Researcher: The target is a Nudix hydrolase domain-containing protein from Bacteria candidate phyla.

Target sequence: MKKVTKILMFAYRNNNGRIEFFVQHHHDGYKNVLSGHVGDNIPDETLEQAARRETVEEFGVEPISVTNLNHKEVVDLKAQNKLSTEWAFLIEIPNTDVHYLEGNEEHGWYTLDKLEEALTWPNHQRVLPKIRKILGG

Starting nanobody sequence: QVQLQESGGGLVQAGGSLRLSCKASGIILSIYTVTWYRQAPGKERELVALIIPNGVTFTVDSVKGRFTISRDNVQNTVYLEMNNLKPEDTAVYYCNAKDKPSGVSYWGQGTQVTVSS

Folding the sequences together gives this model.
Amino acid sequence: MKKVTKILMFAYRNNNGRIEFFVQHHHDGYKNVLSGHVGDNIPDETLEQAARRETVEEFGVEPISVTNLNHKEVVDLKAQNKLSTEWAFLIEIPNTDVHYLEGNEEHGWYTLDKLEEALTWPNHQRVLPKIRKILGG
Amino acid sequence: QVQLQESGGGLVQAGGSLRLSCKASGIILSIYTVTWYRQAPGKERELVALIIPNGVTFTVDSVKGRFTISRDNVQNTVYLEMNNLKPEDTAVYYCNAKDKPSGVSYWGQGTQVTVSS
Repeated sequence: MKKVTKILMFAYRNNNGRIEFFVQHHHDGYKNVLSGHVGDNIPDETLEQAARRETVEEFGVEPISVTNLNHKEVVDLKAQNKLSTEWAFLIEIPNTDVHYLEGNEEHGWYTLDKLEEALTWPNHQRVLPKIRKILGG
Repeated sequence: QVQLQESGGGLVQAGGSLRLSCKASGIILSIYTVTWYRQAPGKERELVALIIPNGVTFTVDSVKGRFTISRDNVQNTVYLEMNNLKPEDTAVYYCNAKDKPSGVSYWGQGTQVTVSS
């Protein structure tokens, strides 16, 4: 069984006081945050290093901050004989246009309150309480 | 027909410098994410640096400050400037061009860099 490590990227910007999150709109109708592989051709890459690299790769910007939420999701991909572990990160990016490279897929910017309603997958939704603890209230 | 050709490798003493080139035909590099990888004998291929279409770069910590990736759109070439070379930089260096939307990528055949003490 192969083991892979990924990060989940809860990337947000501060748009003149409005905190809003990047959400990918897949053409099949589901909405998700981005993810990326850790250590893909980078020996000893840490989770935080992967989060910074993926921010450059996916958004074309350096992150302002990268916060490990200490939240793990484990997915058993039996058909692929893989065990995937996903670590959640909160990532602040500059309030600029981003260079989003994921094909023809659309995206949107969602406040934290709207994010819970928008995200399709329970494993992404489960991260939101930790994000609320850090960003609000 | 897409081809990536690496050049500029060779034998150099520790502390020296080299500039690697990755010249493309059949594609326009400025719309690809271009990554330099390296592979030492008995080790897995590892990422060194990359440049995305908008010109932003990423360089791994082990070579940060010593290696610089850049792109010349007129020459359709991506460079890796390598300074203060160390024996542990000895490897075959590969250029990869990836079209992120499609996932299609192309590889060069590699250029050998050997750093002697």

Modeller: All structures and outcomes here are computed, with each change in binding judged by a prediction model's interface score rather than measured by experiment.

Researcher: Numbering each chain sequentially, and taking the starting nanobody as the reference, what happens with Phe58 to Ile in CDR2?

Modeller: The variant ranks lower. Phe58 rests against the target's Arg53, and with Ile the model cannot place the nanobody reliably. A flat aromatic ring can lie along an arginine side chain, and the smaller, branched Ile probably cannot supply that surface.

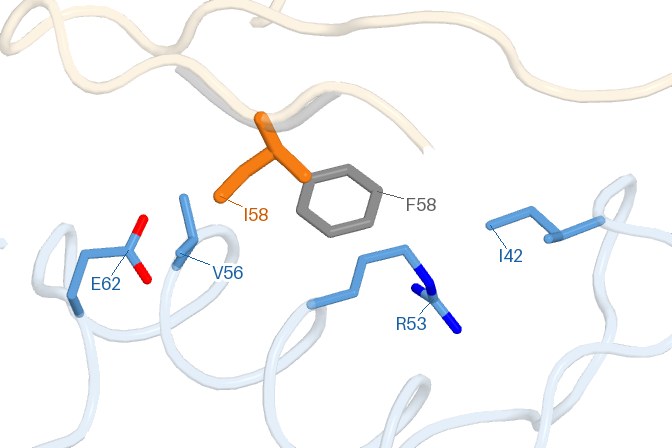
Phe58 to Ile is overlaid on the reference pose, with the old side chain gray, the new one orange, and target residues Ile42, Arg53, Val56 and Glu62 blue. Dashes in these pictures mark polar contacts in a single prediction; some don't hold up in repeat predictions, and the text doesn't count them.

Researcher: What about Leu50 to Tyr, also in CDR2?

Modeller: It is a poorer predicted binder. Leu50 sits against the target's Glu57, while the Tyr variant has no dependable pose. The larger ring may not fit beside that helix.

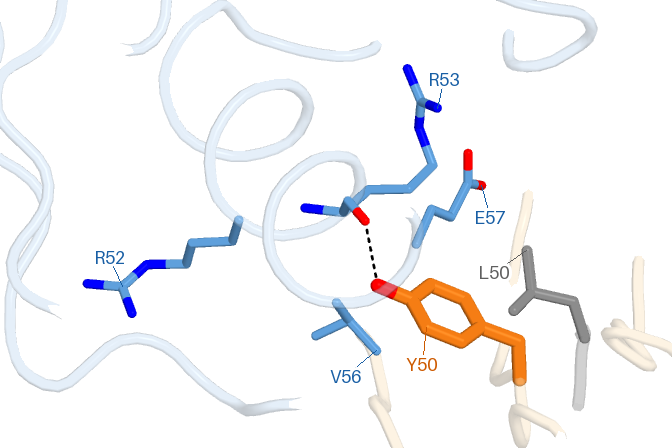
Leu50 to Tyr is shown with target residues Arg52, Arg53, Val56 and Glu57.

Researcher: And the nanobody's Val56 to Ala, in the same loop?

Modeller: The calculation favors it, so this variant becomes the reference. Both Val and Ala lie against the target's Gly60. Since glycine has no side chain, a lone methyl group may let the loop settle more comfortably against the target's backbone.

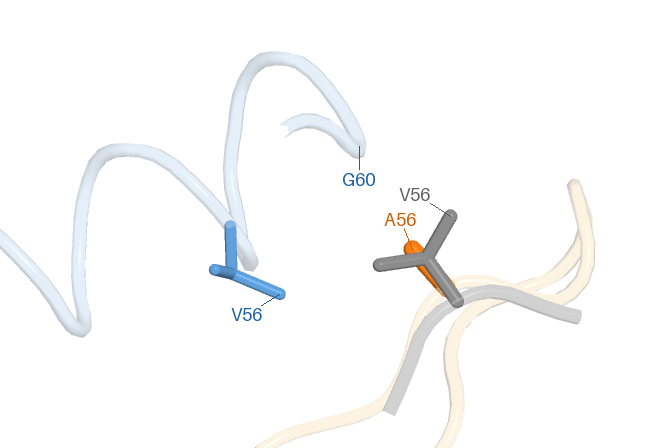
The nanobody's Val56 to Ala appears beside the target's Val56 and Gly60.

Researcher: With Ala56 carried forward, how does Lys100 to Val in CDR3 fare?

Modeller: It is inferior by the score. In the reference, Lys100 forms a salt bridge with the target's Glu58, whereas Val only grazes the target's Glu102. This acidic patch appears to suit a long, positively charged side chain, and Val has neither the reach nor the charge.

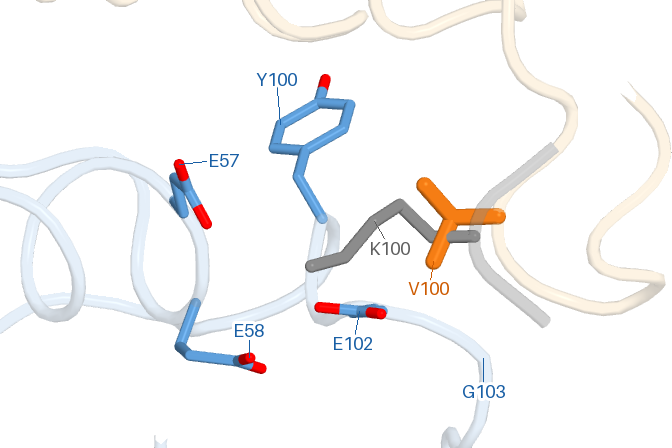
Lys100 to Val is shown among target residues Glu57, Glu58, Tyr100, Glu102 and Gly103.

Researcher: Next door in CDR3, what does Pro101 to Arg do?

Modeller: That change is disfavored by the calculation. Pro101 has no consistent target contact in this reference, while Arg lies against the target's Glu102 and Gly103. The added contacts do not explain the result, though losing proline's rigidity could loosen the loop.

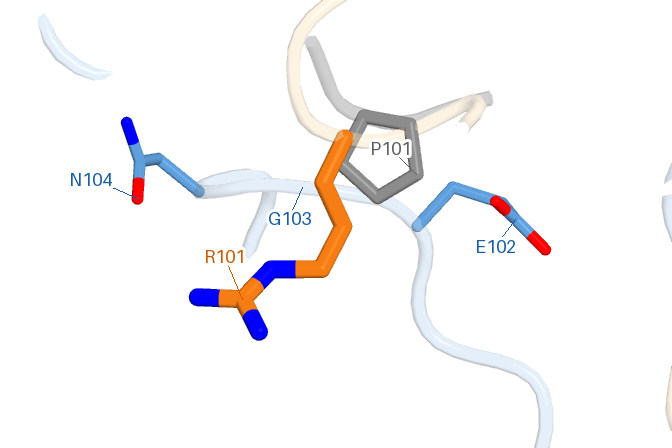
Pro101 to Arg appears with target residues Glu102, Gly103 and Asn104.

Researcher: How does Ile52 to Asn in CDR2 compare?

Modeller: It ranks far lower. Ile52 lightly touches the target's Val56, Glu57 and Gly60, and with Asn no reliable arrangement emerges. A polar amide may be costly here if it is shielded from water without finding hydrogen-bond partners.

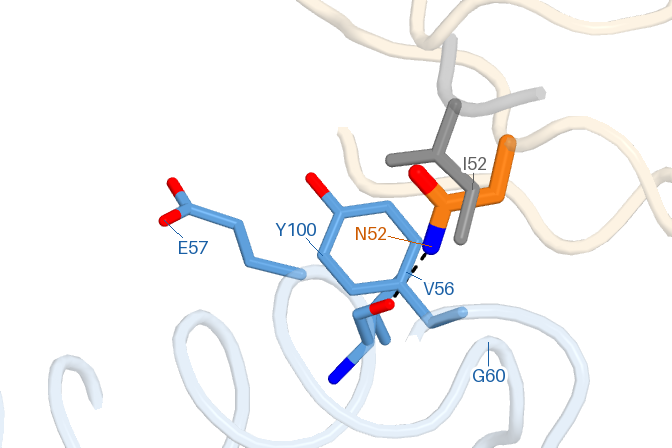
Ile52 to Asn is shown near target residues Val56, Glu57, Gly60 and Tyr100.

Researcher: And Val34 to Thr, in CDR1?

Modeller: The ranking is essentially unchanged, and the reference keeps Val34. Neither residue makes a persistent contact with the target, which fits the small effect of exchanging similarly shaped side chains.

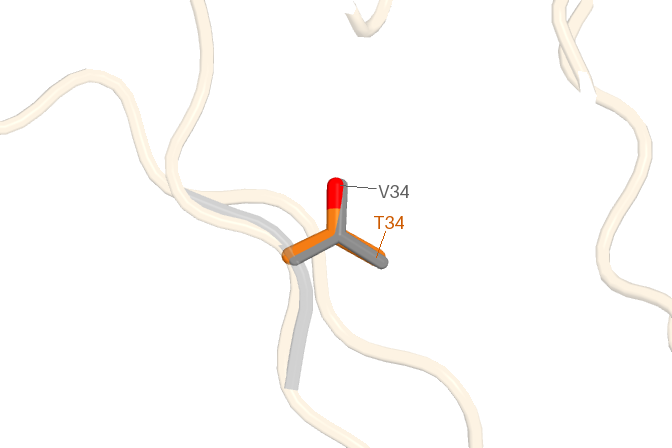
Val34 to Thr is shown with no target residue near enough to draw.

Researcher: What comes of Ile52 to Arg?

Modeller: It is a much poorer predicted binder. Ile's glancing contacts with the target's Val56, Glu57 and Gly60 give way to an uncertain pose. Despite the nearby glutamate, the space seems unsuited to a long, charged side chain.

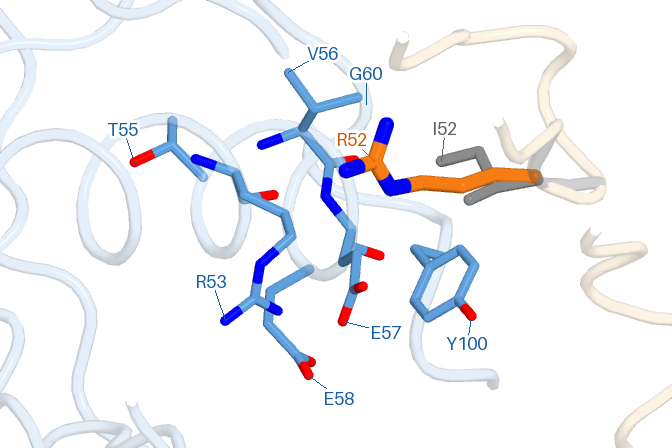
Ile52 to Arg is overlaid on the reference pose near target residues including Val56, Glu57, Glu58 and Gly60.

Researcher: And Ile52 to Leu?

Modeller: This variant ranks lower. Leu presses more fully on the target's Val56 than Ile does, and the nanobody's Lys100 gains a hydrogen bond to the backbone of the target's Glu57. Those gains leave the outcome unexplained. Since Leu and Ile share their size and hydrophobicity, shape probably matters here.

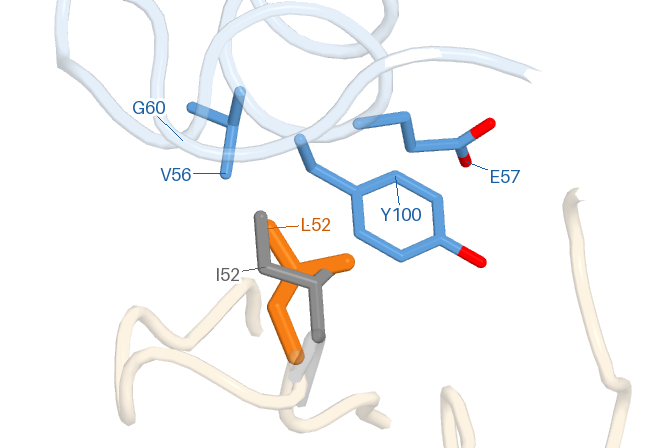
Ile52 to Leu appears with target residues Val56, Glu57, Gly60 and Tyr100.

Researcher: What about the neighbouring CDR2 change, Pro53 to Arg?

Modeller: It is inferior by the score. Pro53 has no stable target contact in this reference, and Arg only brushes the target's His99. It may be adding bulk and charge without finding a useful partner, although the contacts establish no cause.

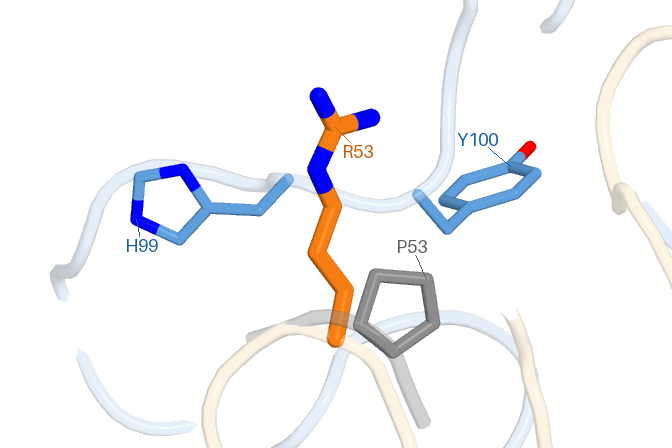
Pro53 to Arg is shown beside target residues His99 and Tyr100.

Researcher: How does Ile52 to Val fare?

Modeller: It is far superior by the score, and the reference now carries both Val52 and Ala56. Where Ile only skims the surface, Val nestles against the target's Glu57 and Leu101. The nanobody's Asn54 also gains packing against the target's Gly60, while its Glu46 loses contact with the target's Pro43.

Val keeps Ile's nonpolar character and branching near the backbone but is one carbon smaller. That may let CDR2 seat more closely, in a way that Leu, Arg and the polar Asn do not.

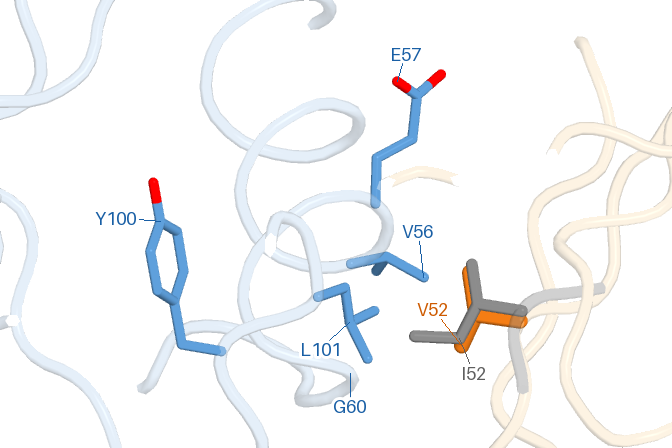
Ile52 to Val is shown with target residues Val56, Glu57, Gly60, Tyr100 and Leu101.

Researcher: Against that reference, what does Phe58 to Asp do?

Modeller: The calculation strongly disfavors it. Phe58 still lies against the target's Arg53, and the Asp variant cannot be placed with confidence. Asp could in principle pair with arginine, but opposite charge appears to be no substitute for the ring's broad surface.

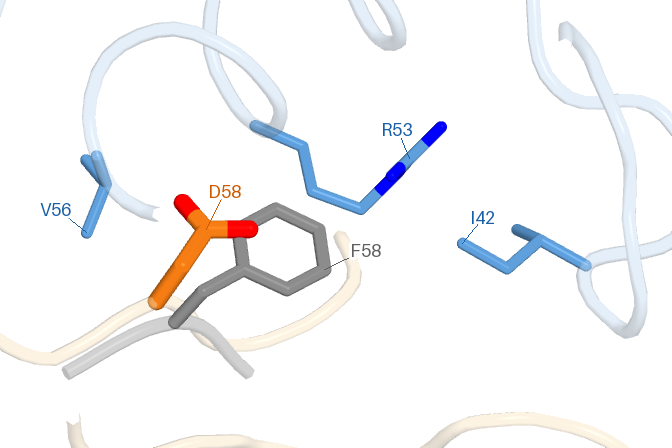
Phe58 to Asp appears near target residues Ile42, Arg53 and Val56.

Researcher: And Ala56 to Tyr?

Modeller: It ranks much lower. Ala56 fits against the target's Gly60, whereas Tyr leaves the pose unresolved. With Ala also outranking Val, this suggests there is little room at that spot.

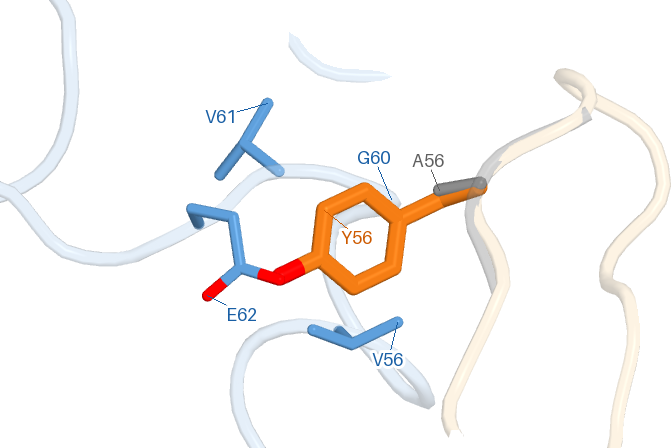
Ala56 to Tyr is overlaid on the reference pose beside target residues Val56, Gly60, Val61 and Glu62.

Researcher: What happens with Lys100 to Thr?

Modeller: The variant is a poorer predicted binder. In this reference, Lys100 forms salt bridges with the target's Glu57 and Glu58 and lies along its Leu101. Thr instead rests against the target's Glu102. As with Val, a short, neutral side chain gives up the charge pairing, and a hydroxyl apparently cannot compensate.

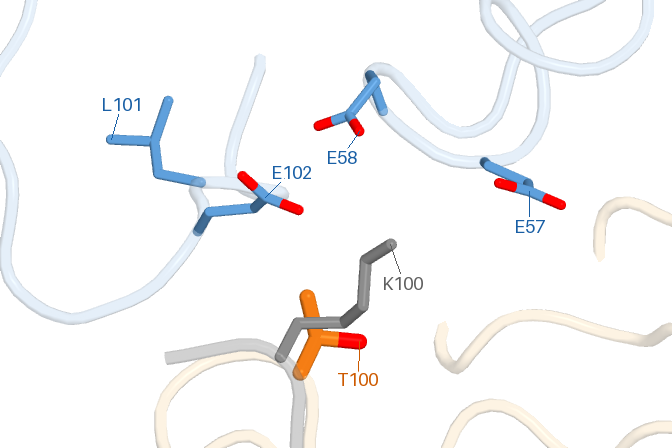
Lys100 to Thr is shown with target residues Glu57, Glu58, Leu101 and Glu102.

Researcher: How about Thr57 to Val in CDR2?

Modeller: It ranks about level, so Thr57 stays. Either residue makes only faint contact with the target's Val56 and Glu62, suggesting that the hydroxyl contributes little.

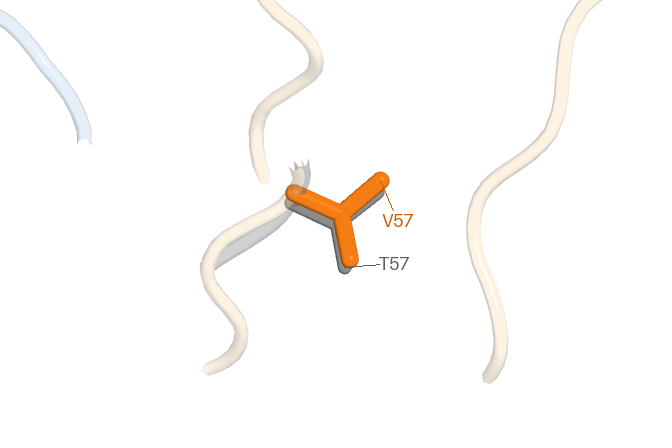
Thr57 to Val is shown without target residues, none being close enough to draw.

Researcher: And Phe58 to Gly?

Modeller: It is far inferior by the score. The contact with the target's Arg53 disappears, and the nanobody adopts a different pose in which Gly58 just reaches the target's Gly60 and Leu101. Together with the Ile and Asp variants, this suggests that the ring helps set the nanobody's orientation.

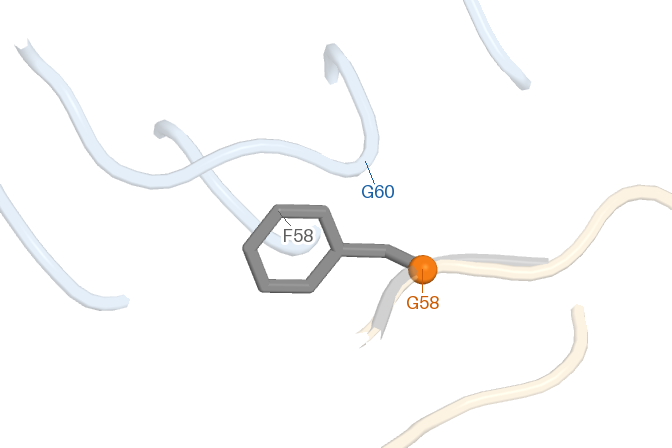
Phe58 to Gly is shown near the target's Gly60, with the reference nanobody overlaid on the variant's pose.

Researcher: What does Pro53 to Ile do?

Modeller: The calculation has no clear preference, and Pro53 is retained. In the current reference it leans on the target's Leu101, while Ile makes no lasting contact. The nanobody's Glu46 regains contact with the target's Pro43, and its Lys100 loses the salt bridge to the target's Glu57. These shifts may offset one another, so proline itself does not seem essential.

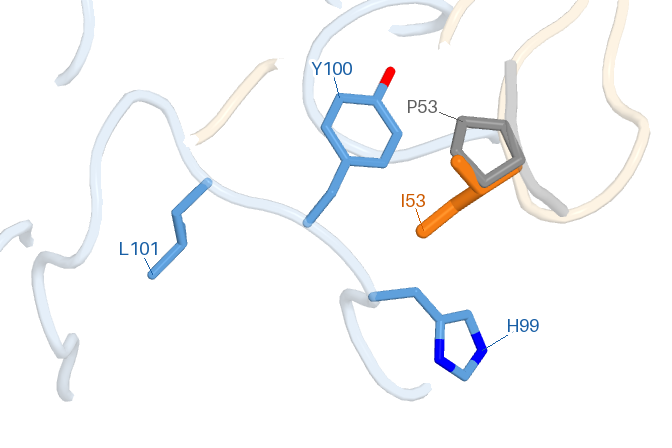
Pro53 to Ile appears with target residues His99, Tyr100 and Leu101.

Researcher: Which design ranks highest overall?

Modeller: The nanobody carrying Val56 to Ala and Ile52 to Val. It is a far better predicted binder than the start, with moderate confidence in its modelled interface.

Final sequence: QVQLQESGGGLVQAGGSLRLSCKASGIILSIYTVTWYRQAPGKERELVALIVPNGATFTVDSVKGRFTISRDNVQNTVYLEMNNLKPEDTAVYYCNAKDKPSGVSYWGQGTQVTVSS

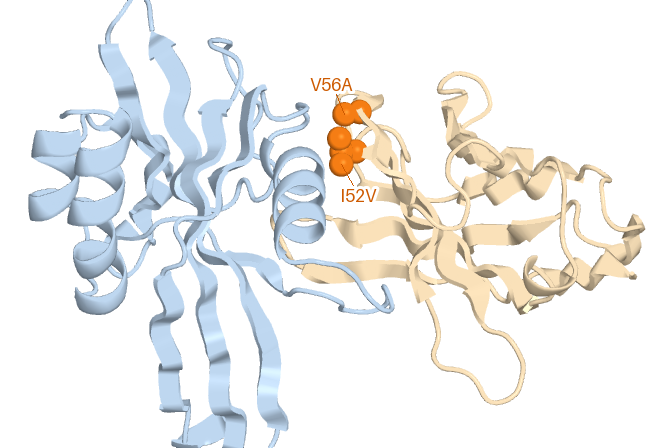
The whole final complex shows the target in pale blue and the nanobody in pale orange, with the changed side chains, Val52 and Ala56, as orange spheres.

Researcher: So what does this target want from a binder?

Modeller: The predictions favor a close fit of CDR2 against the target's helix around Arg53 and Glu57 and the neighbouring loops. On the nanobody, that means a compact, nonpolar Val at 52 facing the target's Glu57 and Leu101, a small Ala at 56 over its Gly60, and an aromatic Phe at 58 against its Arg53. Leu is preferred to Tyr at 50. In CDR3, the predictions favor a long, positive Lys at 100 for the target's Glu57 and Glu58, and Pro over Arg at 101.

The framework also carries part of the modelled interface. Its Tyr37, Arg45 and Leu47 meet the target's Asn41, its Leu47 and Val60 cover the target's Ile42, and its Asp61 hydrogen-bonds to the target's Gln49. In CDR2, Asn54 hydrogen-bonds to the backbone of the target's Gly60. No variant changes these positions, so their preferences remain unknown.

The calculation disfavors bulky rings at nanobody positions 50 and 56, larger or polar residues at 52, losing the ring at 58, and short, neutral residues at 100. Although the site is rich in glutamate, it also disfavors Arg at 52, 53 and 101, which suggests that positive charge helps only where it fits and can pair with an acid.